Q: A loop phenylalanine, with hydrophobic neighbours and a glycine-rich loop nearby, marks this site on the gamma subunit of bacterial NADH-dependent phenylglyoxylate dehydrogenase.

The target is: MFQVRFHGRGGQGVVTAAELLSIAAFKEGKHAQAFPSFGSERMGAPVVSYCRIANTEIRSREPVSQPDALVIQDPTLIHSVDLFAGLNGQGYVLINSQQTFEELGIDDFAAEFPDNHFRDVGASEIARKHIGRPLPNAALLGSLAAMSGEVSIAAVEQAISQKFPGQVGAANIAAAREAYDVAVG

The starting minibinder, 68 residues long, is: DLNNPEERAFYKTMMVDGGTQGNPELKKFMEDIFDKAKTRDEFFDKLIEYLEKRPELKEYLKYERMYR

Modelled complex:
Amino acid sequence: MFQVRFHGRGGQGVVTAAELLSIAAFKEGKHAQAFPSFGSERMGAPVVSYCRIANTEIRSREPVSQPDALVIQDPTLIHSVDLFAGLNGQGYVLINSQQTFEELGIDDFAAEFPDNHFRDVGASEIARKHIGRPLPNAALLGSLAAMSGEVSIAAVEQAISQKFPGQVGAANIAAAREAYDVAVG
Amino acid sequence: DLNNPEERAFYKTMMVDGGTQGNPELKKFMEDIFDKAKTRDEFFDKLIEYLEKRPELKEYLKYERMYR
């Protein structure tokens, strides 16, 4: 079981990111589920979504309290929400930020994890380049694929194409591919 | 411009993502006016009109600045 928790704000594609990851997992022949946190939500307010990936049937739809990966779509949440609650000690953290971990105030915490398990990426900037808007969700999925290896970049691209056909899909695929390539190095 | 159906569908999906999950009435309203609007300005004008009548939803106006 690989469990991802997405944190962001309304309008950032937080729910869509979880859905795209589930589709990518299905294209890899895995079982997956994606769902938002149920509760009071406002545009600009904190939003949470979840994606579970497994090689066997998934029967639970409970919130992800012990994630294997965190995707942080807005770094301003680091200081206002307990983002790291329940994170696996060998887990992955991906942050949409151009700031360093020192500038974000999490360098000591990040150092407790395996090398390459914490990454920042300017996903909003990559998205603005390819899509024309700072919608970071597709780029972040590209980086997550590179970091975790849970789904291939090809599966991410196919998931994007399935949900967003045409030139819009191609632009989102380009953003995901750039973020993947940067993460692979 | 919302004339391209693929762009319209994409922006509609992003517009309602996470911001209306706890308010199905607002989600349906936003989707309905988005389907009918010819321009981004028309959409936001109708959205602002709706939000101004609902004091509990006025904080959603901050989101309009971010997206518009």

How are replacements in the binder judged?

A: Each candidate is built on the current lead and compared with it. All structures and outcomes are computed, not measured.

Q: What does p.Glu6Lys do?

A: Binder Glu6, in helix 1, grazes target Pro165 through Val168. The replacement is predicted to impair binding severely, and no reliable pose emerges. A target helix begins here, and its positive end probably suits glutamate better than lysine.

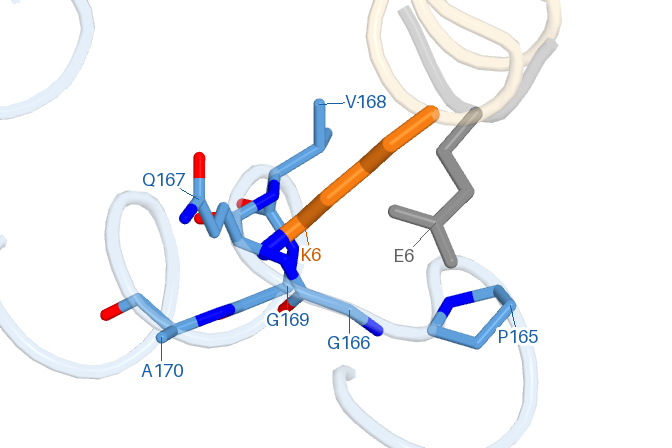
The p.Glu6Lys replacement is overlaid on the starting pose near target Pro165 through Ala170, with the old side chain gray, the new one orange and target residues blue. In every panel, a dashed line is a polar contact in that particular model; a bond that most other predictions lack is treated as absent in the text.

Q: And p.Phe10Tyr/p.Thr20Val?

A: Binder Phe10, in helix 1, rests against target Ile131, Leu135, Phe164, Val168 and Asn172, while loop Thr20 of the binder has no lasting contact. The pair is predicted to stabilize the complex and becomes the current lead. The pose shifts, the tyrosine keeps those partners except Ile131, and the valine stays free. An aromatic ring seems to suit this hydrophobic patch, but neither replacement can be credited alone.

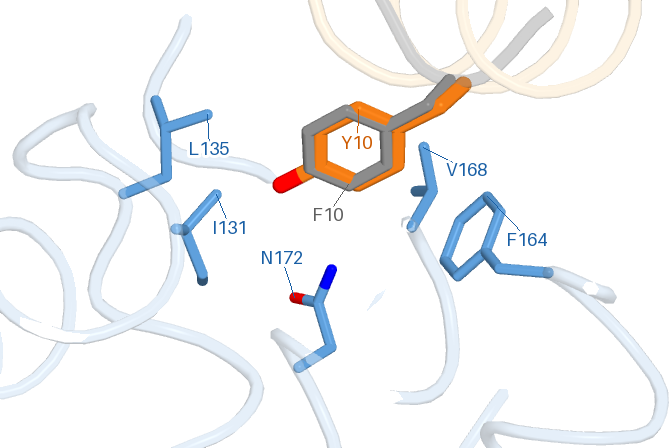
The p.Phe10Tyr replacement is shown with target Ile131, Leu135, Phe164, Val168 and Asn172.

Q: How does p.Gln21Phe/p.Lys62Ile fare?

A: Binder Gln21, in a loop, brushes target Ser40, and binder Lys62, in helix 4, brushes target Arg9 and Gly10. This candidate is far less likely to bind, by the model. The isoleucine reaches target Met43, but the phenylalanine finds little to hold, the pose shifts, and binder Met14 leaves target Asn137. The hydrophobic additions may favor a poorer orientation.

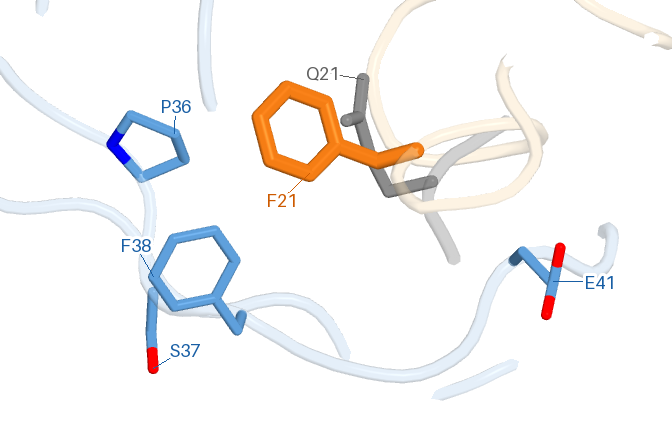
The p.Gln21Phe replacement appears beside target Pro36, Ser37, Phe38 and Glu41.

Q: What about p.Gly22Arg/p.Lys62Phe/p.Tyr67Met?

A: Binder Gly22, in the loop, skims target Glu41, and binder Lys62 is similarly peripheral. Binder Tyr67, in helix 4, contacts target Leu135 and hydrogen-bonds with target Gly11 and Arg133. The set is predicted to destabilize the complex greatly, leaving no dependable pose. Losing the tyrosine may matter, though the effects cannot be separated.

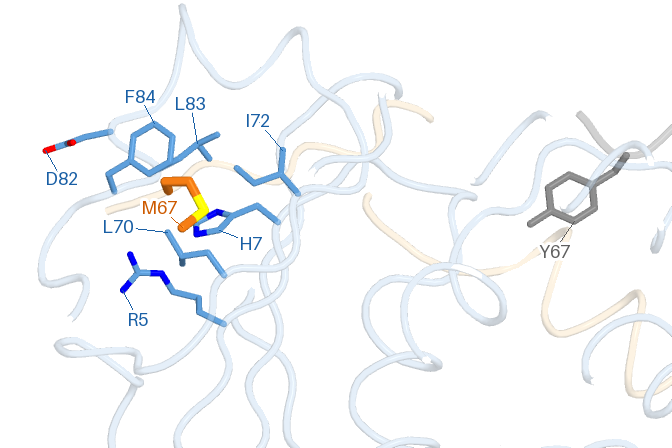
The p.Tyr67Met replacement is overlaid on the earlier pose, with target Arg5, His7, Leu70 and Phe84 among those drawn.

Q: And p.Glu6Leu/p.Tyr11Phe/p.Val20Met?

A: Binder Glu6 now touches target Gly166 and hydrogen-bonds to the backbone of target Gln167. Binder Tyr11 grazes target Arg133, and binder Val20 is free. These replacements are predicted to impair binding sharply, with no trustworthy pose. As with lysine earlier, removing the glutamate is a plausible cause, though it is not isolated here.

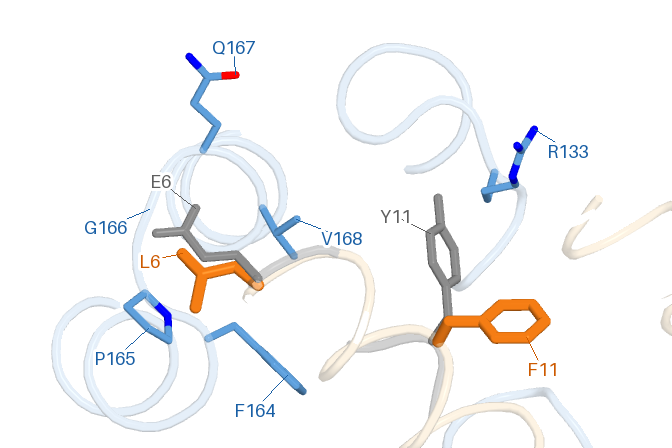
The p.Glu6Leu/p.Tyr11Phe replacements are overlaid on the earlier pose near target Arg133 and Phe164 through Val168.

Q: What happens with p.Met14Gln/p.Arg40Ile/p.Glu64Trp?

A: Binder Met14, in helix 1, lies against target Gly13, Thr16, Leu135 and Asn137. Binder Arg40, in helix 3, sits near the likewise positive target Arg133, and binder Glu64, in helix 4, has no steady partner. The candidate is more likely to bind, by the model, and becomes the current lead. The glutamine hydrogen-bonds to target Thr16 and Asn137, the isoleucine removes the like charge, and the tryptophan covers target Gly10 and Gly11. Any of these could contribute.

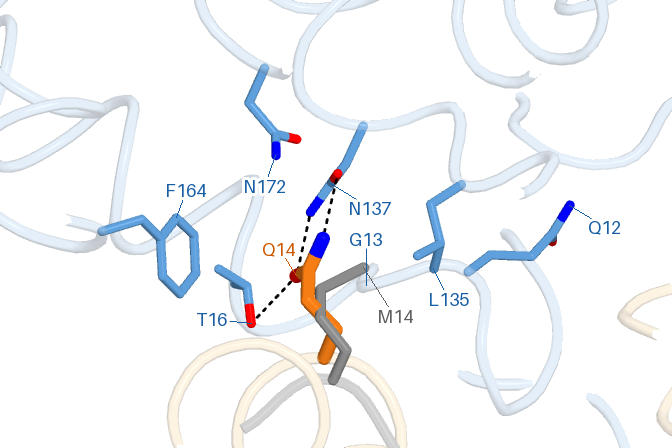
The p.Met14Gln replacement is shown among target Thr16, Leu135, Asn137 and Phe164.

Q: How about p.Gln21Asn/p.Trp64Phe?

A: Binder Gln21 hydrogen-bonds to the target's Ser37 backbone and touches its Val47, while binder Trp64 covers the two glycines. Predicted binding is about the same, so the current lead stays. The asparagine's backbone bonds to target Glu41, and the phenylalanine retains target Gly10, suggesting that smaller relatives suffice.

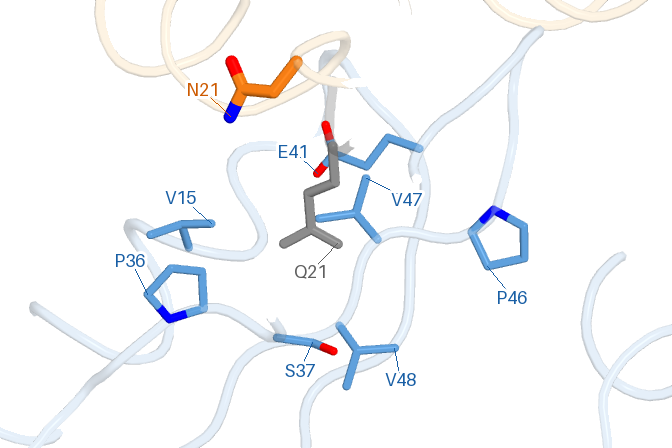
The p.Gln21Asn replacement appears with target Ser37, Glu41 and Val47.

Q: And p.Gln14Asp/p.Asn23Leu/p.Ile40Leu?

A: Binder Gln14 bonds to target Thr16 and Asn137 and touches target Phe164. The binder's loop Asn23 and its Ile40 skim target Glu41 and Arg133, respectively. This set is predicted to destabilize the complex strongly, and no clear pose results. Aspartate may be too short for glutamine's bonds, and its charge may be costly beside hydrophobic residues.

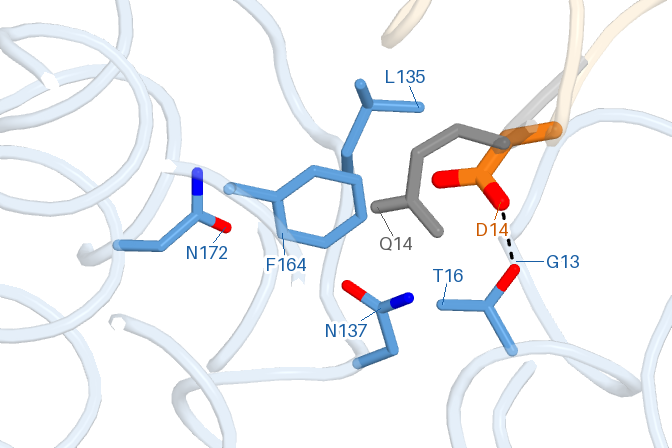
The p.Gln14Asp replacement is shown with target Thr16, Leu135, Asn137 and Phe164.

Q: What does p.Gly18Pro/p.Phe44Tyr do?

A: Binder Gly18, in the loop, just reaches target Val47, and binder Phe44, in helix 3, just reaches target Arg133. The candidate is about as likely to bind, by the model, and is not kept. The proline has no steady contact and the tyrosine remains marginal, which may explain the tolerance.

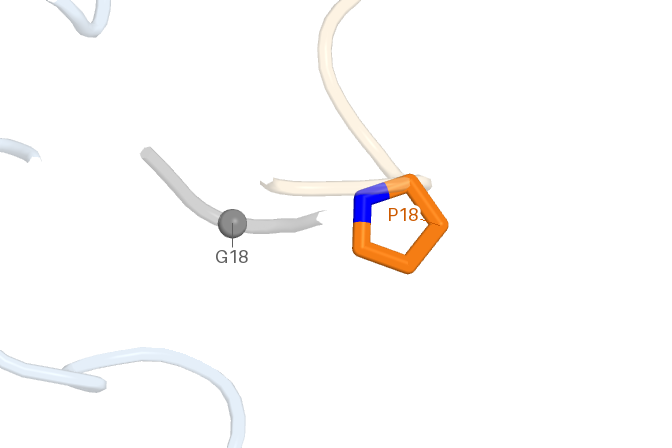
The p.Gly18Pro replacement is shown with the old binder overlaid on the new pose.

Q: And p.Gly22Tyr/p.Tyr63Trp?

A: Binder Gly22 brushes target Ser40 and Glu41, while binder Tyr63, in helix 4, leans on and hydrogen-bonds to target Arg9. Predicted stability hardly changes, and the current lead stands. The new tyrosine meets target Met43, and the tryptophan touches target Arg9 and Thr76 without that bond. Added packing may offset lost hydrogen bonding.

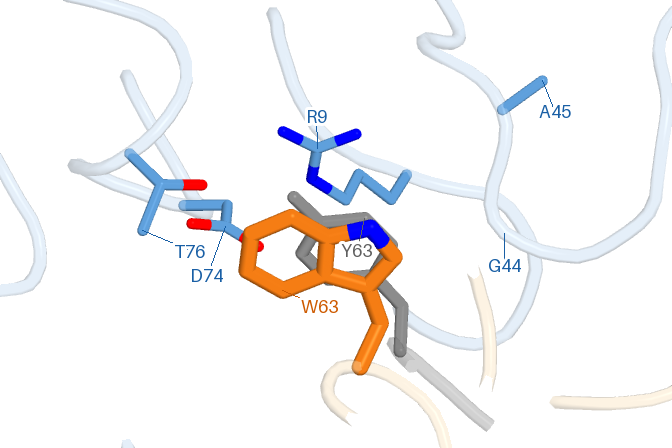
The p.Tyr63Trp replacement appears near target Arg9, Asp74 and Thr76.

Q: What about p.Trp64His?

A: Binder Trp64 spans target Gly10 and Gly11. The replacement is predicted to leave binding much the same and is not carried forward. Histidine only grazes Gly10, so the large ring appears dispensable.

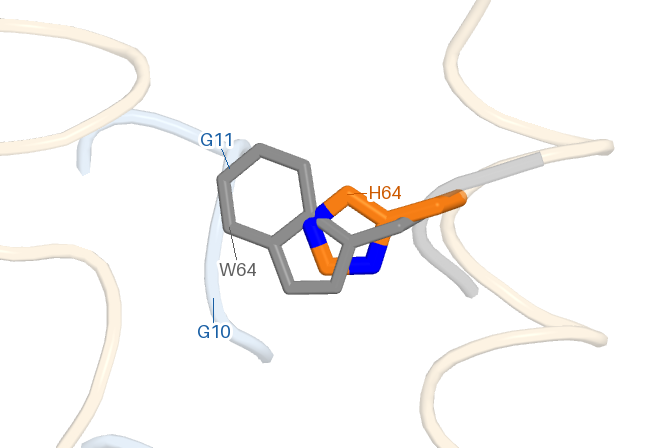
The p.Trp64His replacement is shown beside target Gly10 and Gly11.

Q: How does p.Tyr10Lys/p.Gln21Phe/p.Arg68Asn fare?

A: Binder Tyr10 fills the hydrophobic patch and now hydrogen-bonds to target Asn172. Binder Gln21 contacts target Ser37 and Val47, and the binder's terminal Arg68 skims target Arg128 and Arg133. By the model, this candidate is much less likely to bind, with no reliable pose. Lysine in a hydrophobic patch is a likely cause, although binder Phe21 also features in an earlier poor candidate.

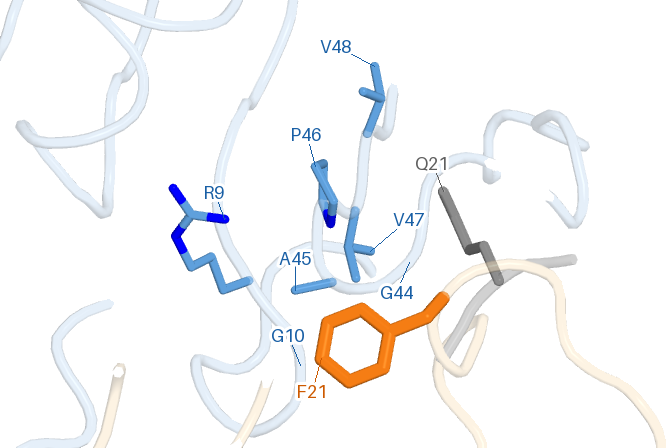
The p.Gln21Phe replacement is overlaid on the earlier pose near target Arg9, Gly10 and Gly44 through Val48.

Q: And p.Tyr63Gln/p.Trp64His/p.Arg68Tyr?

A: Binder Tyr63 holds target Arg9, binder Trp64 covers the glycines, and binder Arg68 is peripheral. The combination is predicted to impair binding greatly. The histidine and new tyrosine both bond to the backbone of target Gly11, but the glutamine loses hold of the target, and binder Met15 leaves target Gly11 and Leu135. Since histidine alone is tolerated, the lost ring at binder position 63 or the added one at 68 may be responsible.

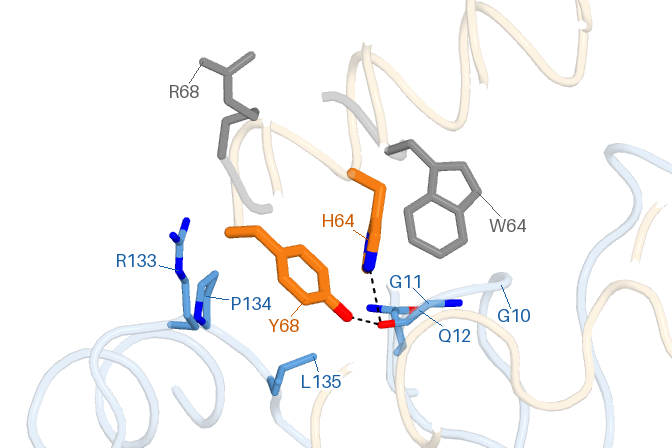
The p.Trp64His/p.Arg68Tyr replacements appear with target Gly10, Gly11, Arg133 and Leu135.

Q: What does p.Met15Arg do?

A: Binder Met15, in helix 1, rests on target Gly11 and Leu135. The replacement is predicted to improve binding and joins the current lead. Arginine keeps the Leu135 contact and hydrogen-bonds to the Gly11 backbone, while binder Tyr67 gains a bond to target Asp74. Its long stem probably preserves packing while its tip satisfies a backbone carbonyl.

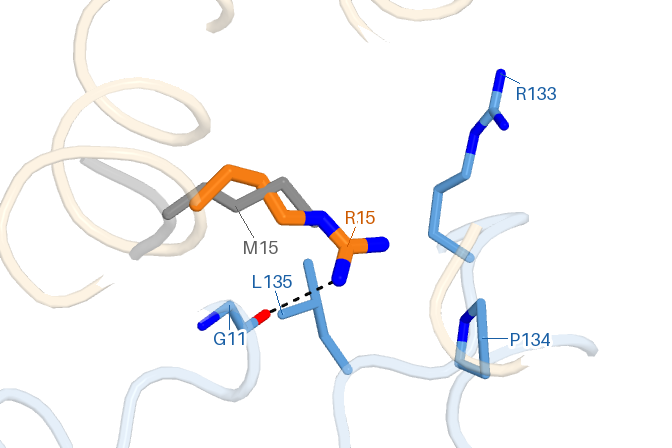
The p.Met15Arg replacement is shown with target Gly11, Arg133, Pro134 and Leu135.

Q: How about p.Ile40Leu?

A: Binder Ile40 lightly touches target Arg133. Predicted stability is essentially unchanged, so isoleucine stays. Leucine sits more fully against that arginine without evident benefit. This suggests that the earlier set containing it suffers from binder Asp14 or Leu23 instead.

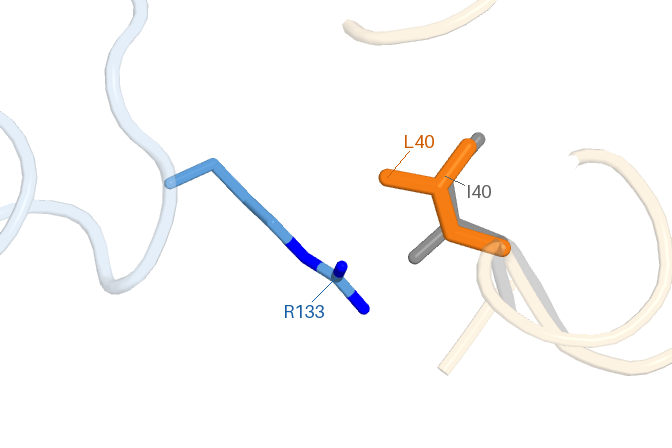
The p.Ile40Leu replacement appears beside target Arg133.

Q: And p.Tyr67Phe?

A: Binder Tyr67 lies against target Arg9 and Gln12 and bonds to target Asp74. The candidate is about equally likely to bind, by the model, and tyrosine stays. Phenylalanine loses that bond but contacts target Gly11 and Gln12, so the hydroxyl seems optional.

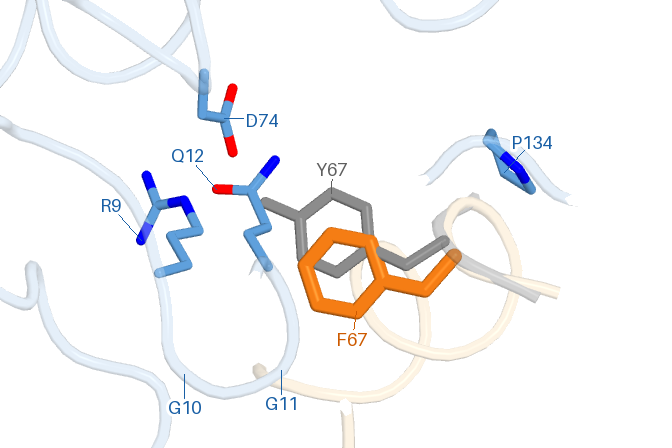
The p.Tyr67Phe replacement is shown with target Arg9, Gly11, Gln12 and Asp74.

Q: Which design ranks best overall?

A: The one carrying p.Phe10Tyr/p.Met14Gln/p.Met15Arg/p.Thr20Val/p.Arg40Ile/p.Glu64Trp. By the model, it is far more likely to bind than the start, and its interface is confidently predicted.

Its sequence is: DLNNPEERAYYKTQRVDGGVQGNPELKKFMEDIFDKAKTIDEFFDKLIEYLEKRPELKEYLKYWRMYR

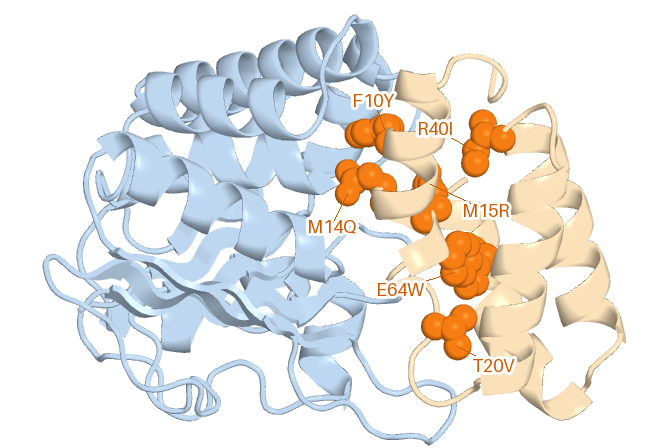
The whole complex shows the target in pale blue and the binder in pale orange, with side chains that differ from the start as orange spheres.

Q: What does this target want from a binder?

A: In binder helix 1, the predictions favor glutamate at 6 near the start of a target helix, an aromatic ring at 10 against target Leu135, Phe164 and Val168, glutamine at 14 for target Thr16 and Asn137, and arginine at 15 for the backbone of target Gly11. Among the improvements, only the arginine's is isolated.

They also favor an uncharged aliphatic residue at binder position 40, near target Arg133, and rings at binder positions 63, 64 and 67 along target Arg9 through Gln12, with some freedom in which ring. They argue against lysine at binder position 6 and, less certainly because the replacements come in groups, against lysine at 10, aspartate at 14, phenylalanine at 21, hydrophobic residues at 62, and losing the rings at 63 or 67.